Mutating an antibody against a reverse transcriptase domain-containing protein

The starting design is an antibody Fv that sits across helices and loops of a tetrapod reverse transcriptase domain-containing protein, of which the sequence here may be a single domain.

Target: MLHMPSLDITTSTESPNEAASTGRRKAREFNFEKWNARITDLRKQVEELFEIKYAQAIKAKGPVSVPYPLFQSHVEDLYVEGLPEGIPFRRPSTYGIPRLERILLAKERIRFVIKK

Starting design: VH: QVQLQESGPGLVKPSETLSLTCTVSGGSINLEYYVWGWIRQPPGKGLEWIGSIFDGEYTIYNPSLKSRVTISVDTSKNQFSLKMNSMTAADTAVYYCARSPNPLFYDDPDDEDEEQPYWGQGTLVTVSS VL: QSALTQPPSVSGAPGQRVAISCTGSSANLGPGNNVHWYQQLPRTAPKLLIYGSDLRASGVPDRFSGSQSGTSASLVITGLQPEDEADYFCQSDLNGNAEAVFGTGTKVTVL

Co-folded model of the target and the binder:
């Protein structure tokens, strides 16, 4: 299973299946604080990546927010190339960790296309 | 398409325990990919989250209800359940079960909409002496 | 757990635009929290309209739209129709969707 071997990075000296629901040996709380920090950091990195690539496409000098609704409603004129297969273009806060990691690995291929 | 249906008693006496079951059809209960929760709505009032069960059968509860709530799952019956002890008139409400995507694991290419929550139709529970 | 704040009511004539705000603390509604919007007709379950702050659920007309900025989110209904008269609730996702916090609700009246 590929979903989250990296999620338990702070306290795990137990096997994953033993840590999940037990409490009989080394009880471990699910670490929402560290987990939320991980997903928040990844979402911020992808948001910054998209802002940089969008700014390059519109030839802007400074930081520029991506107008996500326009990319969803004008797909023939406004779209993104180079996203990993199966990942729709959306605001990064809607992505889970696996998609965020795959996007960052593909960062050099990502290009915003703006026609008209 | 996944569907959720609440079942249980519509009338509970004060101080007794409420037991509700959510039966899931059109899909399996997957605690890794989804968070399974209970929400309630007193008549004429807003929605209140009760608690959730997710990956590894971890549970988290609304702090105001935590002392008297238990959520559990029975994957062999494709059901998850709510128990709430010490019911009072203030607990009279419509109770809903719901499924939400788990952003930690959600990358299922076969699901048509991975971010969409789904709710049951609700069941009214009245607490009356 | 604190509710998200919504206006108790808004109204408009058919064809007009109404907007519903949803505000919270940075802990309950911040840039990293997704916001969902639900329509609730009398004596029915909430129906999802908007998820992920600005994505329309299947079958929802494009006259419904959502947005989020800072600790605030907004649902906009353009071309108001009589069938849009309902209660509307926002929800913020917390802790990887393991928790939810709901808004106080807004009654939309079509004049």

Numbering is sequential along each chain, without an antibody numbering scheme. Heavy-chain loops CDR-H2 and CDR-H3 and light-chain CDR-L3 gather around an aromatic patch of target Phe30, Phe32 and Trp35. Acidic residues from both chains meet a basic patch of target Arg90, Arg91, Arg99 and Arg102. Every structure and binding outcome here is computed, with no measurement behind it.

Step 1. Q: Heavy-chain Asp107 in CDR-H3 rests against target Pro98 and forms salt bridges with Arg99 and Arg102. What does p.Asp107Thr do? A: It comes out behind in the prediction, with no dependable binding geometry. Neutral threonine probably cannot replace a carboxylate facing arginines.

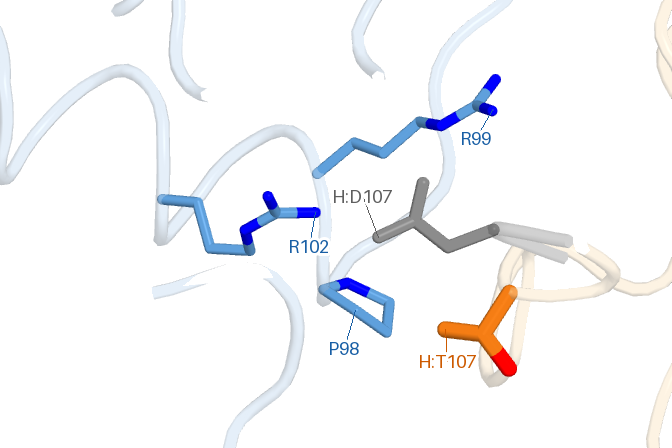
Heavy-chain p.Asp107Thr, with the old side chain gray, the new one orange, and target Pro98, Arg99 and Arg102 blue. These views use one predicted model apiece and draw its polar contacts as dashes; the text counts only contacts that most of the models share.

Step 2. Q: Heavy-chain Phe105 in CDR-H3 has no consistent contact, while light-chain Ser53 in CDR-L2 hydrogen-bonds to target Arg91. How does p.Phe105Leu + p.Ser53Ala fare? A: The calculation disfavors the pair and cannot place it reliably. Losing the serine hydroxyl may matter, but the mutations are not separated.

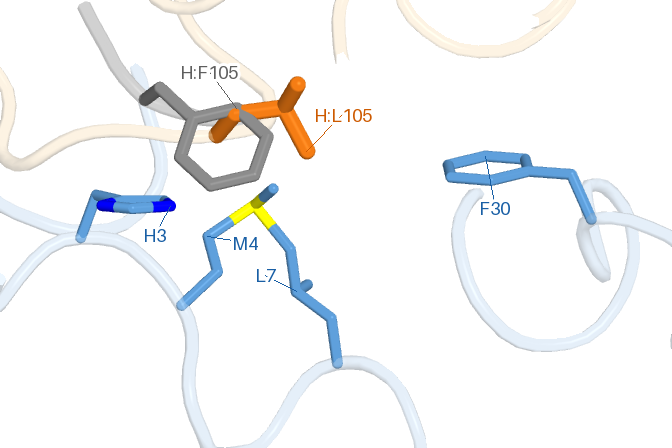
Heavy-chain p.Phe105Leu, overlaid on the earlier pose, with target Met4, Leu7 and Phe30.

Step 3. Q: Light-chain Asp54 in CDR-L2 forms a salt bridge with target Arg91, and light-chain Ala98 in CDR-L3 touches target Phe32. What about p.Asp54Ile + p.Ala98Ile? A: This variant is predicted to bind more weakly, and its contacts are uncertain. Lost charge pairing or crowding at Phe32 could be responsible.

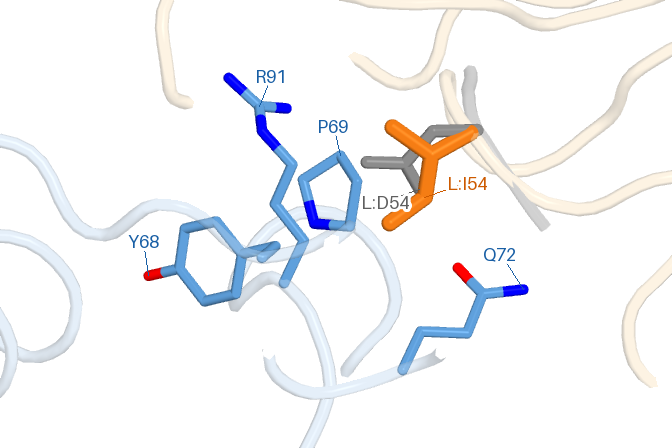
Light-chain p.Asp54Ile with target Tyr68, Gln72 and Arg91.

Step 4. Q: What if that same partner of target Arg91 changes alone, through light-chain p.Asp54Gln? A: It falls behind in the prediction, without a trustworthy pose. Glutamine can hydrogen-bond but is longer and neutral, suggesting that this site needs aspartate's charge or short reach.

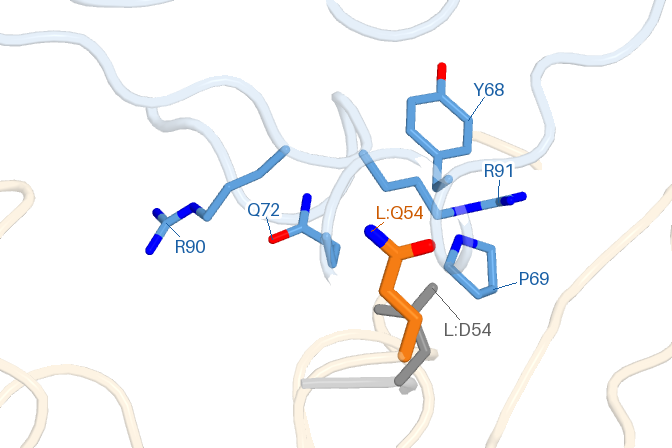
Light-chain p.Asp54Gln with target Gln72, Arg90 and Arg91.

Step 5. Q: Heavy-chain Leu104 in CDR-H3 lies against target Leu7, Phe30 and Trp35, and light-chain Asp54 pairs with target Arg91. What follows from p.Leu104Ile + p.Asp54Val? A: Weaker binding is predicted, with no clear placement. Removing the aspartate may suffice to explain it, so isoleucine's own effect is unknown.

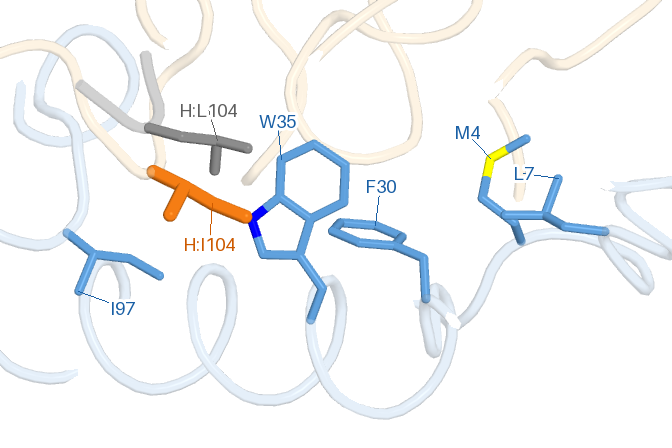
Heavy-chain p.Leu104Ile with target Leu7, Phe30 and Trp35.

Step 6. Q: In CDR-H3, heavy-chain Pro103 touches target Ile39 and shares a backbone hydrogen bond with Ile97, while heavy-chain Phe105 lacks a regular partner. What does p.Pro103Val + p.Phe105Leu do? A: The prediction is about level, and the pair is not kept. In a shifted pose, the valine only grazes target Ile39, Arg43, Gly96 and Ile97, while the leucine reaches Phe30. Heavy-chain Leu104 gains target Phe32, and heavy-chain Asp107 gains packing and a backbone hydrogen bond at target Gly96 but loses its Arg102 salt bridge. These changes plausibly cancel.

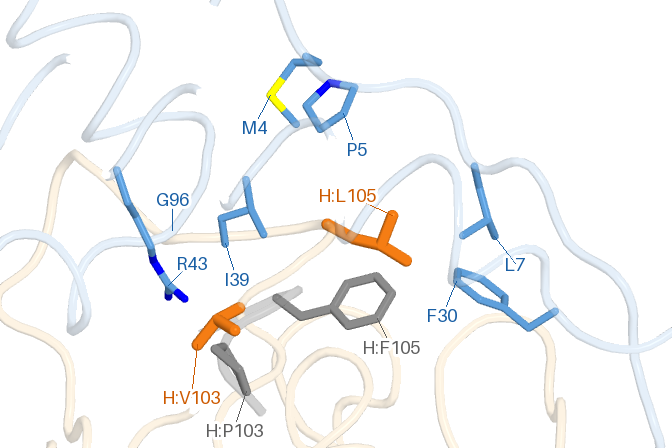
Heavy-chain p.Pro103Val + p.Phe105Leu with target Phe30, Ile39, Arg43 and Gly96.

Step 7. Q: Heavy-chain Asp107 pairs with target Arg99 and Arg102, and light-chain Gly32 in CDR-L1 brushes target Arg43. How does p.Asp107Pro + p.Gly32Arg compare? A: It is disfavored by the calculation, and no reliable complex emerges. Proline removes the charge and constrains the loop, while the new arginine might repel Arg43; either could contribute.

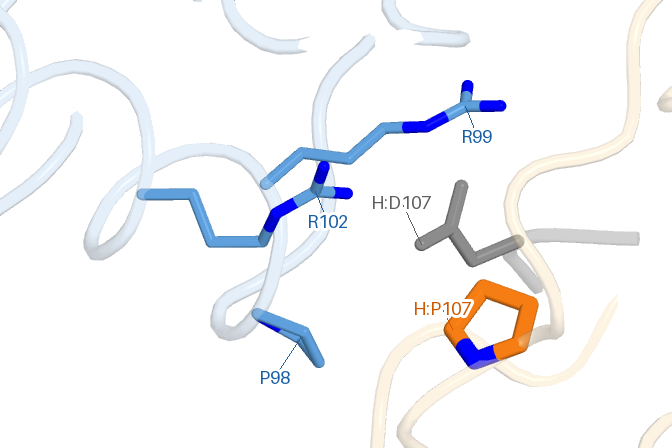
Heavy-chain p.Asp107Pro with target Pro98, Arg99 and Arg102.

Step 8. Q: Light-chain Asn34 in CDR-L1 hydrogen-bonds to the backbone and side chain of target Ser93. What happens with p.Asn34Gln? A: The variant is predicted to bind more weakly, its placement unresolved. The extra methylene probably carries the amide beyond its bonding position.

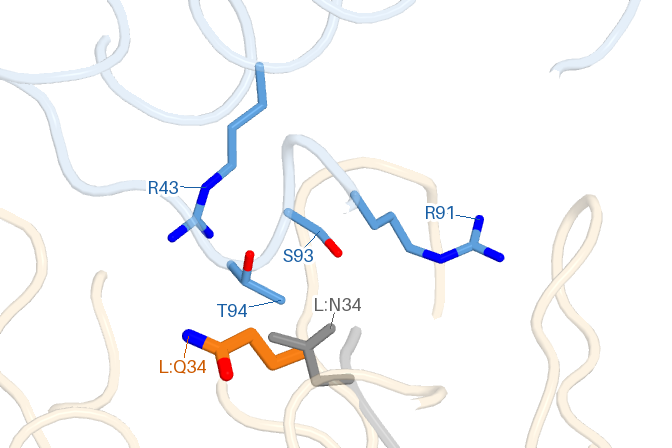
Light-chain p.Asn34Gln with target Arg91, Ser93 and Thr94.

Step 9. Q: Heavy-chain Glu32 in CDR-H1 and Asp113 in CDR-H3 make no lasting target contact. What comes of p.Glu32Asn + p.Asp113Trp? A: The pair comes out behind in the prediction and lacks a credible pose. The contacts do not explain why.

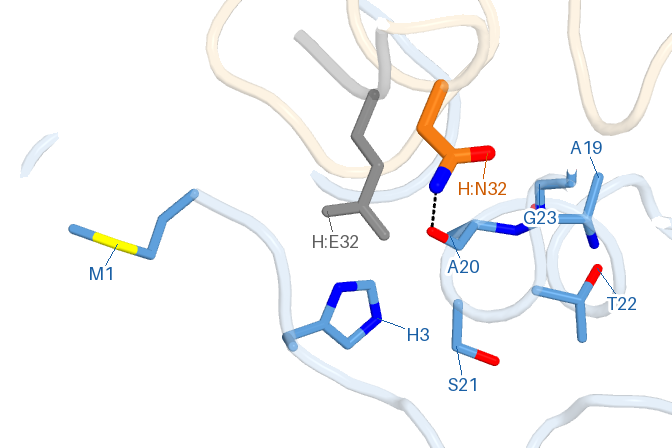
Heavy-chain p.Glu32Asn with target Met1, His3 and Ala19 through Gly23.

Step 10. Q: The start is still the best design so far. What does p.Glu32Arg do at that same unengaged heavy-chain position? A: It comes out far ahead in the prediction and is carried forward. The pose shifts, yet the arginine only skims target His3, too little to explain the gain. Going from negative to positive may alter longer-range electrostatics or the loop's shape.

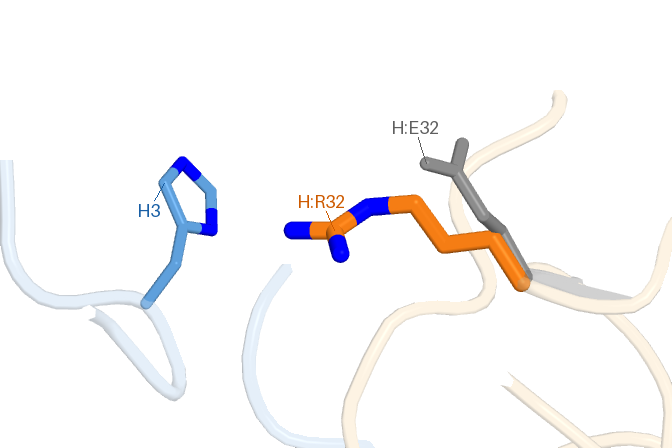
Heavy-chain p.Glu32Arg with target His3, the old binder overlaid on the new pose.

Step 11. Q: Heavy-chain Leu104 now rests on target Phe30 and Trp35, and light-chain Pro31 in CDR-L1 grazes target Ser93. What about p.Leu104Tyr + p.Pro31Arg? A: The calculation strongly favors it, and both mutations join the best design so far. The tyrosine contacts target Phe30, Phe32, Trp35, Asn36 and Ile97, and hydrogen-bonds to Asn36. As the pose adjusts, heavy-chain Phe105 gains target Phe30, while the new arginine finds no steady partner. A larger ring with a polar tip plausibly suits this aromatic patch, although neither mutation is tested alone.

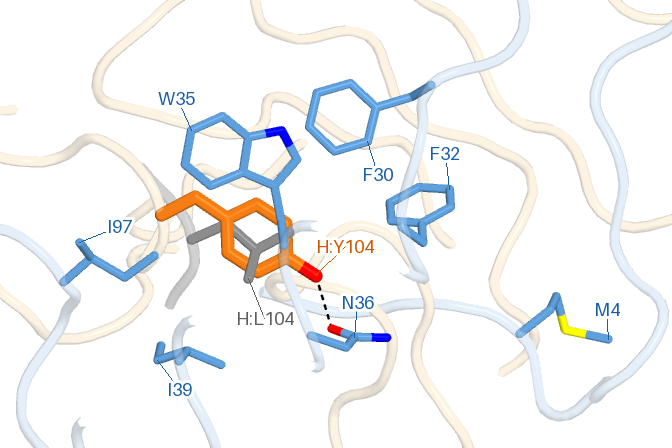
Heavy-chain p.Leu104Tyr with target Phe30, Phe32, Trp35, Asn36 and Ile97.

Step 12. Q: Heavy-chain Phe105 now lies against target Phe30 and Trp35, and light-chain Ala98 against target Phe32. How does p.Phe105His + p.Ala98Arg fare? A: It is predicted to bind much more weakly. The histidine keeps only Trp35, and the arginine still touches Phe32. The shifted pose separates heavy-chain Tyr58 from target Glu29, though light-chain Asn34 and Tyr51 gain contacts with target Ser93 and Arg90, respectively. More polar side chains probably cover the aromatic patch less well.

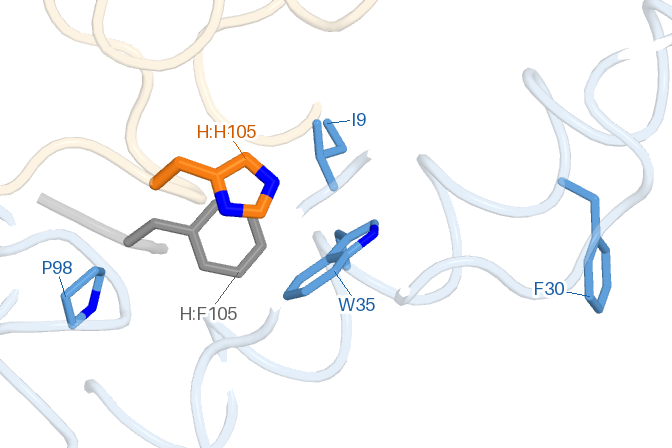
Heavy-chain p.Phe105His with target Phe30, Trp35 and Pro98.

Step 13. Q: Heavy-chain Phe54 in CDR-H2 sits on target Phe30 and Phe32, while light-chain Leu94 in CDR-L3 just reaches target Met4. What does p.Phe54Ser + p.Leu94Thr do? A: The calculation disfavors it. The antibody adopts a different pose in which neither new residue holds a contact. Losing the ring is the likelier cause, since serine cannot cover the same hydrophobic surface.

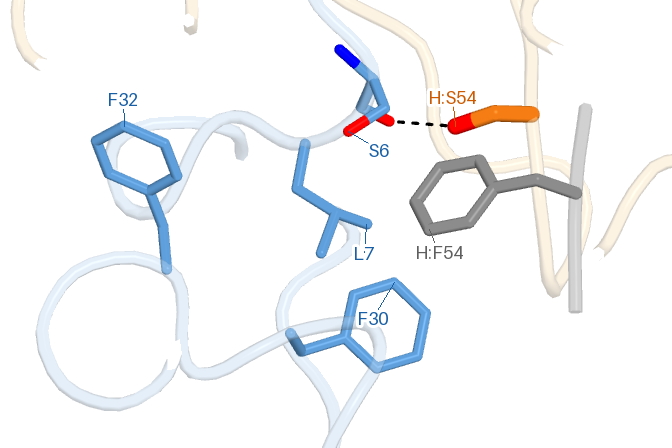
Heavy-chain p.Phe54Ser with target Leu7, Phe30 and Phe32.

Step 14. Q: Heavy-chain Ile60 in CDR-H2 contacts target Phe32, and heavy-chain Tyr106 in CDR-H3 brushes target Pro98. What follows from p.Ile60Leu + p.Tyr106Leu? A: Predicted to bind more tightly, this becomes the best design so far. The pose shifts, but each leucine keeps its predecessor's partner, so the contacts offer no clear explanation. A better steric fit at either site is possible.

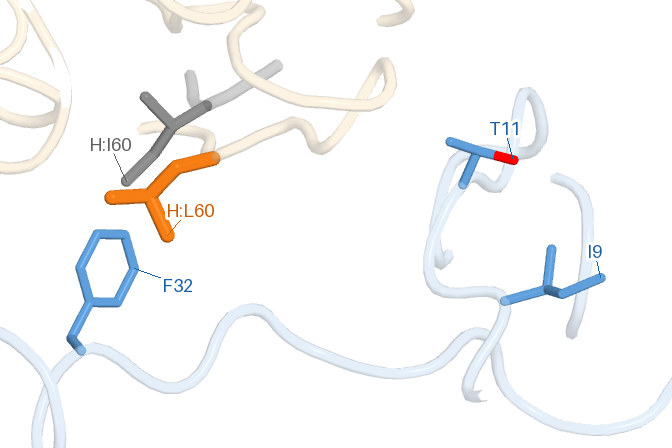
Heavy-chain p.Ile60Leu with target Ile9, Thr11 and Phe32.

Step 15. Q: Heavy-chain Glu57 in CDR-H2 lightly touches target Thr13. What happens with p.Glu57Gly? A: It comes out far behind in the prediction. Glycine holds no contact, and as the pose moves, heavy-chain Pro103, Tyr104 and Phe105 lose target Ile39, Phe32 and Phe30, respectively. Light-chain Asn34 and Tyr51 again gain contacts with target Ser93 and Arg90. Glycine may loosen CDR-H2 and so disturb neighboring CDR-H3.

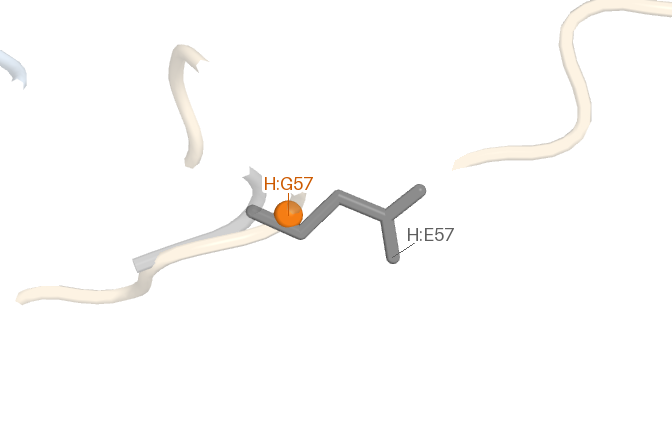
Heavy-chain p.Glu57Gly, the old binder overlaid on the new pose, with no target residue near enough to draw.

Step 16. Q: Light-chain Gly32 now skims target Ser93, and light-chain Glu99 in CDR-L3 has no regular partner. What about p.Gly32Asp + p.Glu99Phe? A: The pair is disfavored by the calculation. Neither new residue engages steadily, and the shifted pose takes light-chain Asn95 and Ala98 off target Phe32. The phenylalanine may reshape CDR-L3, or, consistent with step 7, the glycine site may tolerate side chains poorly.

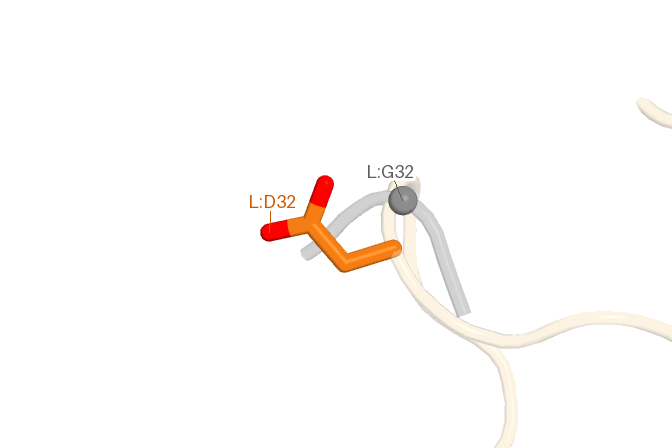
Light-chain p.Gly32Asp, with no target residue near enough to draw.

The overall best design is that of step 14, far ahead of the start in the prediction and with a confidently modelled interface. It carries heavy-chain p.Glu32Arg + p.Ile60Leu + p.Leu104Tyr + p.Tyr106Leu and light-chain p.Pro31Arg.

Final design: VH: QVQLQESGPGLVKPSETLSLTCTVSGGSINLRYYVWGWIRQPPGKGLEWIGSIFDGEYTLYNPSLKSRVTISVDTSKNQFSLKMNSMTAADTAVYYCARSPNPYFLDDPDDEDEEQPYWGQGTLVTVSS VL: QSALTQPPSVSGAPGQRVAISCTGSSANLGRGNNVHWYQQLPRTAPKLLIYGSDLRASGVPDRFSGSQSGTSASLVITGLQPEDEADYFCQSDLNGNAEAVFGTGTKVTVL

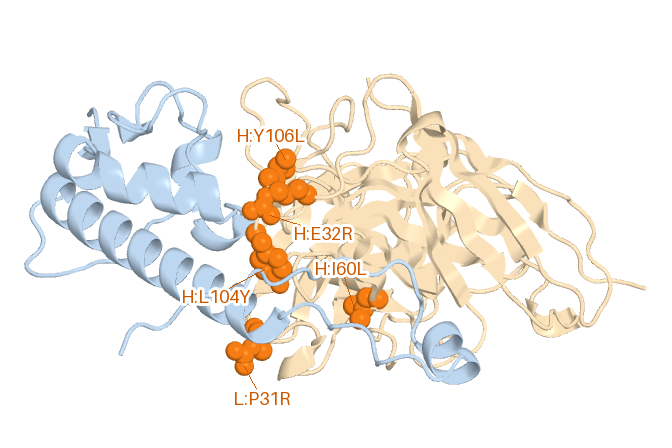
The final complex, with the target pale blue, the binder pale orange and the mutated side chains as orange spheres.

For this target, the predictions favor hydrophobic cover over the aromatic patch: rings at heavy-chain Phe54, Tyr58, Tyr104 and Phe105, flanked by heavy-chain Leu60 and small light-chain Ala98. Heavy-chain Tyr104 and light-chain Asn95 add hydrogen bonds to target Asn36. At the basic patch they favor carboxylates, particularly heavy-chain Asp107 and light-chain Asp54, joined in the model by the untested heavy-chain Glu114 and Glu115. They also prefer the short amide of light-chain Asn34 beside target Ser93 and, for less evident reasons, arginine at heavy-chain position 32.

The calculations argue against neutralizing those aspartates, lengthening that amide or putting glycine at heavy-chain position 57, despite its slight contact. More tentatively, since the evidence comes from paired mutations, they disfavor replacing the interface phenylalanines with polar residues or giving light-chain Gly32 a charged side chain.